# Varying a nanobody against a uracil-DNA glycosylase-like protein

The surface this nanobody covers runs from a charged helix, across a short loop, to a neighbouring β-strand. It belongs to a uracil-DNA glycosylase-like domain-containing protein from Alphaproteobacteria.

Target sequence: MIVQGFDPIADSDARILILGSMPGIASLEANQYYGHPRNAFWRIMGDVYGAGLKRPYAERTTILKEQGVAVWDVLKLCHREGSLDSNIKDEVPNDFERFFAHHPHIQRVVLNGGKASSSFERYVAPVFQELVVRSAPSTSPAYAAIRYEAKCERWRDALTAV

Starting nanobody: EVQLVESGGGLVKPGGSLRLSCAASGFTVRDNKMFWFRQAPGKEREFVSAIDTDGSTDYADSVKGRFTISRDNAKNSLYLQMNSLRAEDTAVYYCVTRIDKNDYWKYYWGQGTLVTVSS

This is the structural model for those sequences.
Amino acid sequence: MIVQGFDPIADSDARILILGSMPGIASLEANQYYGHPRNAFWRIMGDVYGAGLKRPYAERTTILKEQGVAVWDVLKLCHREGSLDSNIKDEVPNDFERFFAHHPHIQRVVLNGGKASSSFERYVAPVFQELVVRSAPSTSPAYAAIRYEAKCERWRDALTAV
Amino acid sequence: EVQLVESGGGLVKPGGSLRLSCAASGFTVRDNKMFWFRQAPGKEREFVSAIDTDGSTDYADSVKGRFTISRDNAKNSLYLQMNSLRAEDTAVYYCVTRIDKNDYWKYYWGQGTLVTVSS
Repeated sequence: MIVQGFDPIADSDARILILGSMPGIASLEANQYYGHPRNAFWRIMGDVYGAGLKRPYAERTTILKEQGVAVWDVLKLCHREGSLDSNIKDEVPNDFERFFAHHPHIQRVVLNGGKASSSFERYVAPVFQELVVRSAPSTSPAYAAIRYEAKCERWRDALTAV
Repeated sequence: EVQLVESGGGLVKPGGSLRLSCAASGFTVRDNKMFWFRQAPGKEREFVSAIDTDGSTDYADSVKGRFTISRDNAKNSLYLQMNSLRAEDTAVYYCVTRIDKNDYWKYYWGQGTLVTVSS
């Protein structure tokens, strides 16, 4: 099945870019980033920025943009059987050269999970030599290796530490 | 000071072979993910190959089966064996390391070595 990712959530003055690999089925069905009810992303955005699940999606994305936070995925298109990142094939990355030209204030990239990290290294790192990059534990409900409180603290640190 | 110095580039005919070397200093090759990238004239830089700290390797589809990444931890060096070279492999080849600095990654690039595949 051919899967197409979303347009970025971003204002031109964004300073932080959060990258996943590709939307899951629940996100595609909801037409929203991180749409699975058990994905920790929006809970974390609530705790860090006030952009949490008690707000409508449009309000959450507005708050992130006001905080200088952009959200996107590394992959534009891929072939995937099922919902797992391990099933992703025939990858086409998003155009990061153009994206960074239109968002010249991005100083920091935070990578959501291992597939985002490996895809970033393949497709995005060649565009910029000295970009500050941080990784964060996957927000996917399939990643249960650490408790929410620890996961949230590592995300807070990745997003806010100097 | 992190330094990466590539060597072994040159002119080779299609079907030929070359072995690129990268001498590393200021960090330990064993402990850091290492990469080869390349940039053909008029094109964007592209991923060629990587070797992770556990020794696992990854390759771009265009070079799988023809190129082999390896490292020599005692010499603190990275290598790329390139076989069955094609004109499309003509590019400047870069040695790259990812270094974990506290809570973030920093990438360091060598100056590159030119490989020209031409009859």

Structures and outcomes here are computed rather than measured, with each mutation's effect inferred from the predicted interface. Numbering is sequential along each chain and follows no antibody scheme. Every mutation is in the nanobody, and each candidate is made from and compared with the running best.

## Tyr107→Phe

Tyr107, in the nanobody's CDR3 loop, lies against Glu121 on the target helix and hydrogen-bonds to it. Removing its hydroxyl is predicted to strengthen binding, and this candidate becomes the running best.

Phe107 touches target Glu121 and Ala125, while binder Asp103 gains hydrogen bonds to target Ser135 and binder Lys33 settles against Glu121. The benefit may come from these wider adjustments as much as from the ring itself.

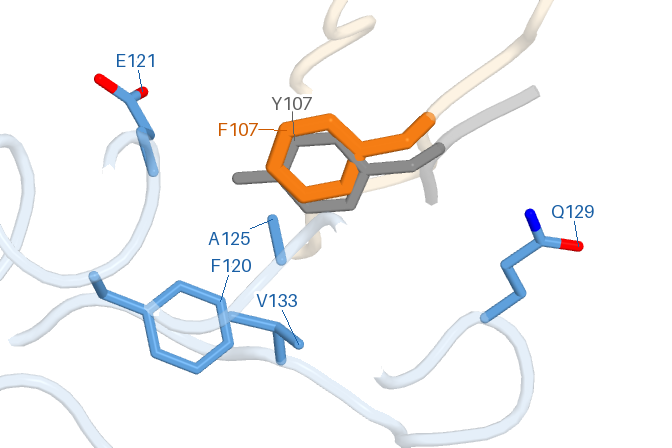
Tyr107→Phe, with the old side chain in gray, the new one in orange, and target residues including Glu121 and Ala125 in blue. The close-ups each come from a single predicted structure, whose polar contacts are dashed; the description keeps to bonds found in a majority of the models.

## Lys33→Arg

Lys33 in CDR1 rests against target Glu121 and forms a salt bridge with it. Arginine is expected to reduce affinity, so lysine stays.

Arg33 makes the same contacts, which leaves the loss unexplained. Its broader charged tip may fit less comfortably.

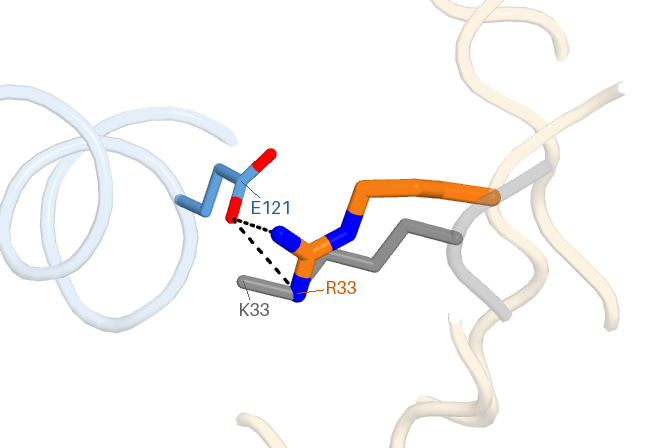
Lys33→Arg beside target Glu121.

## Lys101→Glu + Asp103→Tyr

In CDR3, Lys101 has no lasting contact with the target, whereas Asp103 hydrogen-bonds to target Ser135 and forms a salt bridge with Arg154. The modelled interaction gets stronger, and both mutations carry forward.

Glu101 also stays clear of the target, and Tyr103 trades the polar bonds for contact with Arg154. Aromatic rings often sit well against arginine, but the charge reversal at 101 could matter too, so neither mutation can take the credit alone.

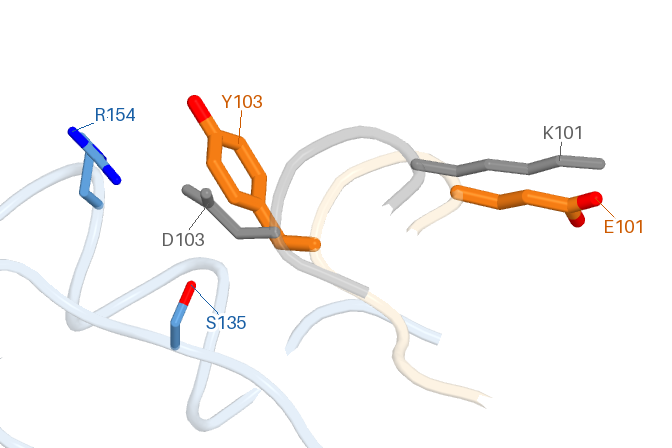
Lys101→Glu + Asp103→Tyr, with target Ser135 and Arg154.

## Asp58→Tyr + Phe107→Arg

Asp58 in CDR2 forms a salt bridge with target Arg122, and Phe107 now lies against target Phe120, Glu121 and Ala125. This pair is predicted to diminish binding sharply and is dropped.

No reliable binding arrangement emerges, so the new contacts are unknown. Losing a salt bridge while putting a charge on a partly nonpolar patch is a plausible cause.

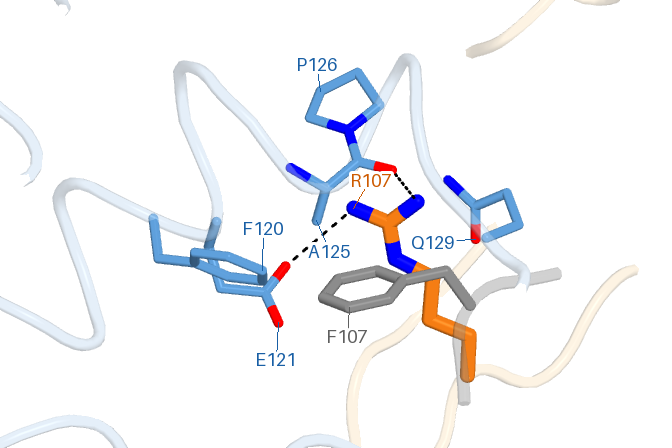
Phe107→Arg, with target residues including Phe120, Glu121 and Ala125.

## Tyr103→Asn

Tyr103 leans on target Arg154. With asparagine in its place, predicted binding is essentially unchanged, and the running best keeps tyrosine.

Asn103 hydrogen-bonds to target Ser135, including backbone to backbone. These bonds may offset the lost ring contact, suggesting that the position has more than one way to engage the target.

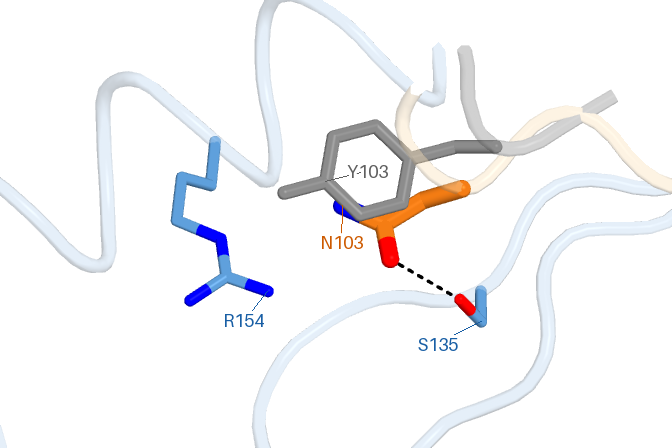
Tyr103→Asn near target Ser135 and Arg154.

## Arg98→Gln

Arg98, near the start of CDR3, presses against target Glu121 and forms a salt bridge with it. Glutamine is predicted to be very harmful and is not kept.

The nanobody can no longer be placed with confidence. Glutamine can donate hydrogen bonds but is shorter and neutral, so arginine's charge and reach probably matter.

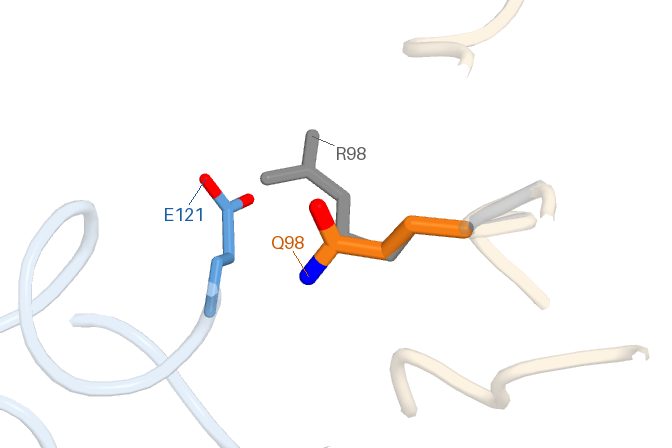
Arg98→Gln laid onto the earlier design's pose, beside target Glu121.

## Tyr103→Met + Tyr104→Phe

Tyr103 touches target Arg154, while its CDR3 neighbour Tyr104 lies against Arg134 on the target strand. Together these mutations are predicted to weaken binding, and both tyrosines remain.

Met103 makes a backbone hydrogen bond to Arg134, and Phe104 shifts to target Val132. Giving up the contacts between rings and arginines may be the cost, though the two effects cannot be separated.

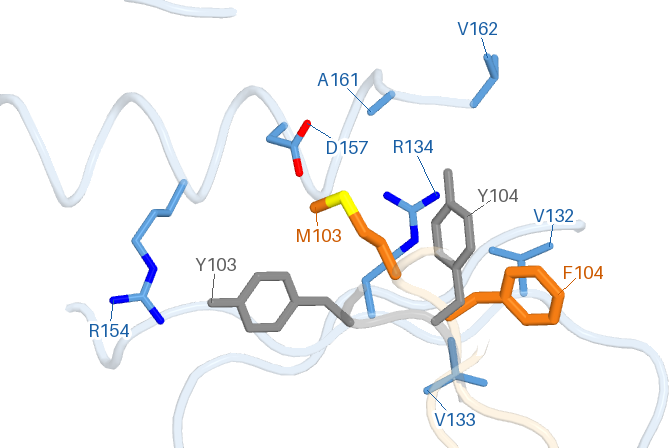
Tyr103→Met + Tyr104→Phe, with target residues including Val132, Arg134 and Arg154.

## Arg98→Tyr + Phe107→Met

Both positions face the target helix, where Arg98 pairs with Glu121 and Phe107 covers Phe120, Glu121 and Ala125. The modelled interaction gets much weaker, leaving the running best as it is.

The complex is too uncertain to show new contacts. As with glutamine at 98, losing the positive charge could be enough, so this says little about methionine at 107.

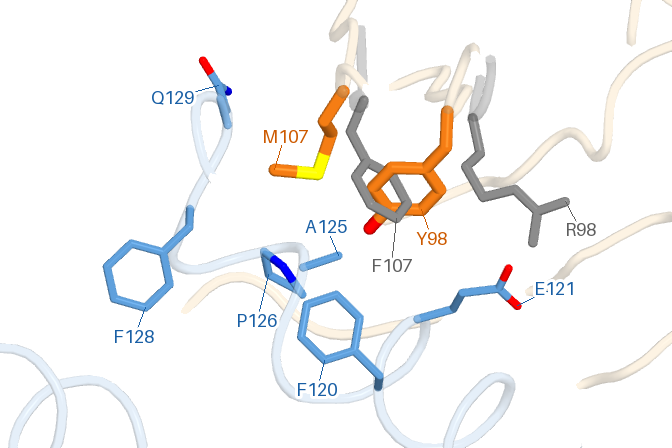
Arg98→Tyr + Phe107→Met overlaid on the earlier design's pose, near target Phe120, Glu121 and Ala125.

## Tyr104→Trp + Trp105→Leu

Tyr104 rests on target Arg134. Next to it, Trp105 spans target Leu111, Ser117, Glu121, Val133 and Ser135, and its backbone hydrogen-bonds to that of Val133. The combination is expected to enhance affinity and joins the running best.

Trp104 reaches target Val132, Arg134 and Val162. Leu105 covers less, touching Val133 and Ser135, but preserves the backbone bond, and binder Tyr103 gains a backbone hydrogen bond to Arg134. Moving the bulk along by one position may let CDR3 lie better against the strand.

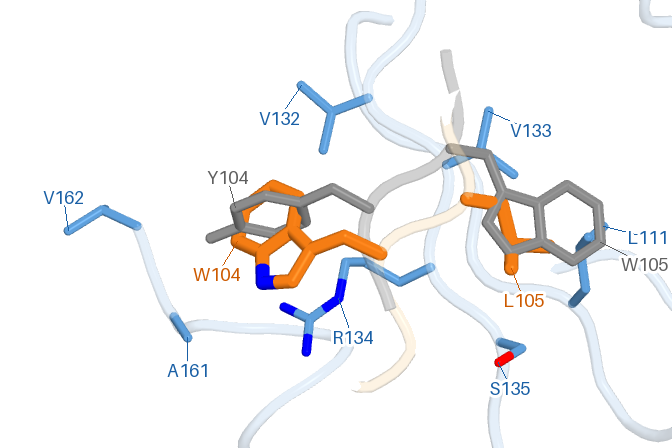
Tyr104→Trp + Trp105→Leu, with target residues including Val132, Val133, Arg134 and Val162.

## Lys33→Tyr + Asn102→Tyr

Lys33 holds its salt bridge to target Glu121, while Asn102 in CDR3 only grazes target Arg134. Tyrosines at both positions are expected to reduce affinity greatly, and neither is adopted.

There is no dependable pose to inspect. The lost charge at 33 is the likelier cause, although added bulk at 102 may contribute.

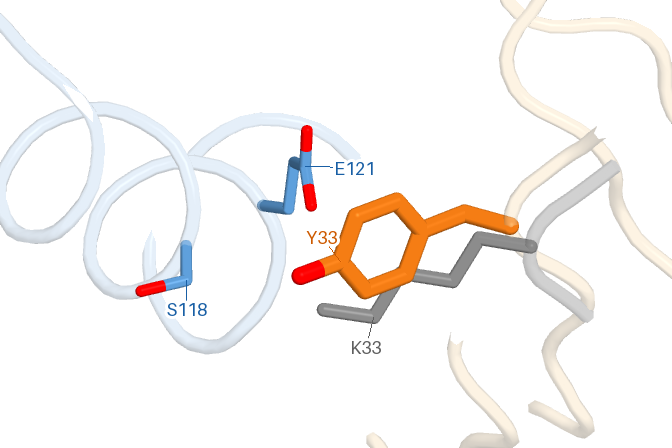
Lys33→Tyr, with target Ser118 and Glu121.

## Lys33→Val

Here Lys33, paired with target Glu121, changes alone to a short, branched side chain. Valine is predicted to weaken binding severely, so lysine is retained.

The binder's placement is again uncertain. Valine cannot form a salt bridge, and together with the arginine result this suggests that both lysine's charge and its shape suit the site.

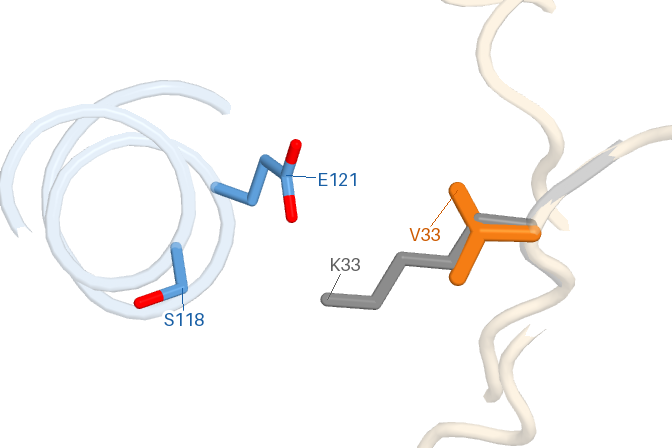
Lys33→Val laid onto the earlier design's pose, near target Ser118 and Glu121.

## Arg98→Asn + Tyr103→Phe

Arg98 pairs with target Glu121. Tyr103 touches target Arg154 and has backbone hydrogen bonds with Arg134 and Ser135. This candidate is set aside because the modelled interaction gets far weaker.

No trustworthy geometry results. Phenylalanine could in principle keep the ring and backbone contacts, which points to the lost charge at 98 as the more probable cause.

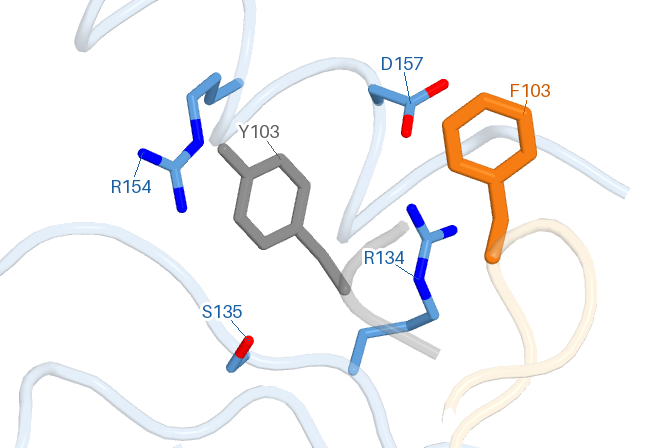
Tyr103→Phe overlaid on the earlier design's pose, with target Arg134, Ser135, Arg154 and Asp157.

## Asp58→Asn + Tyr59→Phe

In CDR2, Asp58 forms a salt bridge with target Arg122, which Tyr59 only brushes. The pair is predicted to be harmless but brings no clear gain, and it is not carried forward.

Asn58 and Phe59 both make only marginal contact with Arg122. That salt bridge appears dispensable, which hints that the earlier Asp58→Tyr + Phe107→Arg loss involves more than the missing negative charge.

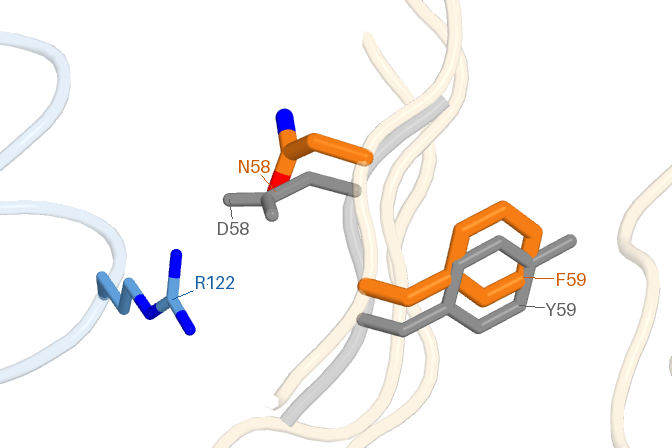
Asp58→Asn + Tyr59→Phe beside target Arg122.

## Arg98→Pro + Trp104→Thr

Arg98 has its salt bridge to target Glu121, and Trp104 spreads over target Val132, Arg134 and Val162. These mutations are predicted to be strongly harmful, and the running best stands.

Pro98 touches Glu121 without a charge to pair with it, and Thr104 offers only a hydrogen bond to Arg134. Binder Tyr103 loses its bond to Arg134, and Leu105 its contact with target Ser135. The hold on both helix and strand probably suffers.

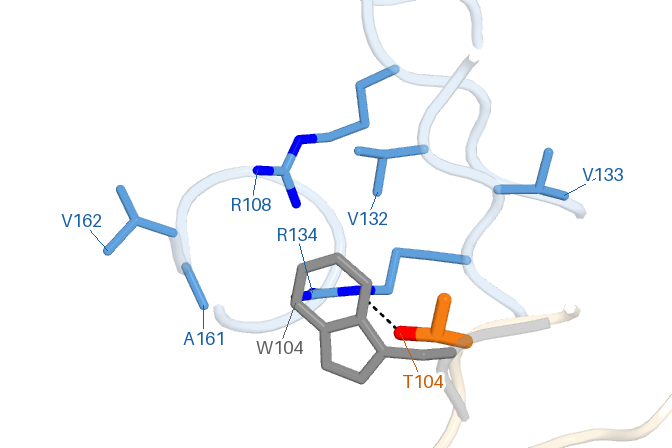
Trp104→Thr, with target residues including Val132, Arg134 and Val162.

## Tyr103→Glu + Phe107→Tyr

Tyr103 lies against target Arg154, with backbone bonds to Arg134 and Ser135, while Phe107 sits on target Phe120, Glu121 and Ala125. The two mutations are predicted to boost binding, and both are kept.

Glu103 preserves the backbone bonds, touches Ser135 and forms a salt bridge with Arg154. Tyr107 regains its hydrogen bond to Glu121 and also contacts target Phe120 and Val133. Binder Trp104 extends to target Ala161, while Arg98 sits less snugly on Glu121 but keeps its salt bridge.

Since phenylalanine is favored at 107 in the starting design, either Glu103 outweighs a cost there or the altered loop now suits tyrosine.

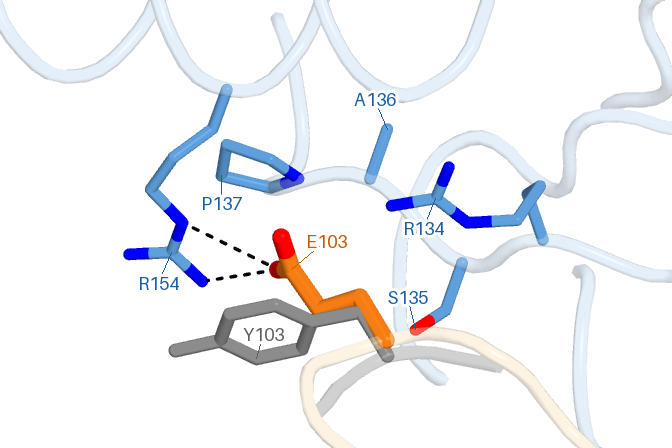
Tyr103→Glu, with target residues including Arg134, Ser135 and Arg154.

## The overall best design

The Tyr103→Glu + Phe107→Tyr candidate ranks highest and is predicted to bind far more strongly than the start. Its net mutations are Lys101→Glu + Asp103→Glu + Tyr104→Trp + Trp105→Leu, all in CDR3, and its interface is modelled with confidence.

Final sequence: EVQLVESGGGLVKPGGSLRLSCAASGFTVRDNKMFWFRQAPGKEREFVSAIDTDGSTDYADSVKGRFTISRDNAKNSLYLQMNSLRAEDTAVYYCVTRIDENEWLKYYWGQGTLVTVSS

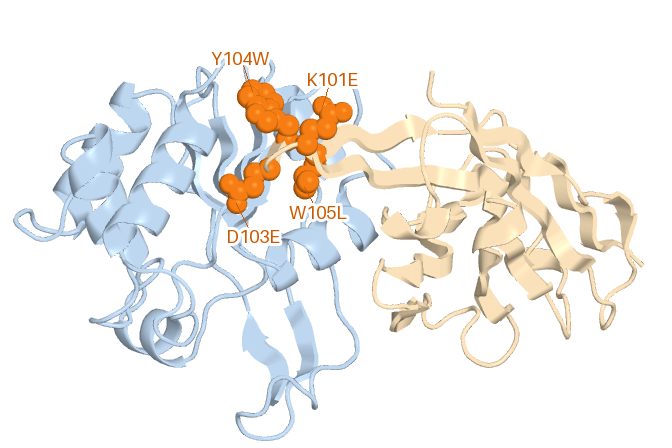
The whole final complex, with the target in pale blue, the nanobody in pale orange, and side chains that differ from the start as orange spheres.

## What this target wants from a binder

Above all, the predictions favor positive charges around target Glu121, supplied by binder Lys33 and Arg98. Every candidate that removes either charge fares far worse, and even arginine at 33 is disfavored. Beside them, position 107 does best with an aromatic ring, either phenylalanine or tyrosine.

Along the target strand, the favored combination is a large aromatic at binder position 104 and leucine at 105, with backbone hydrogen bonds to target Val133 and Ser135. Position 103 accepts several side chains, and the best design uses glutamate opposite target Arg154.

The binder's Asp58 salt bridge looks optional, and framework contacts such as Phe37 on target Pro126 remain untested. The changes to avoid are neutral residues at 33 or 98 and, on the less direct evidence of paired mutations, arginine at 107 or a small side chain at 104.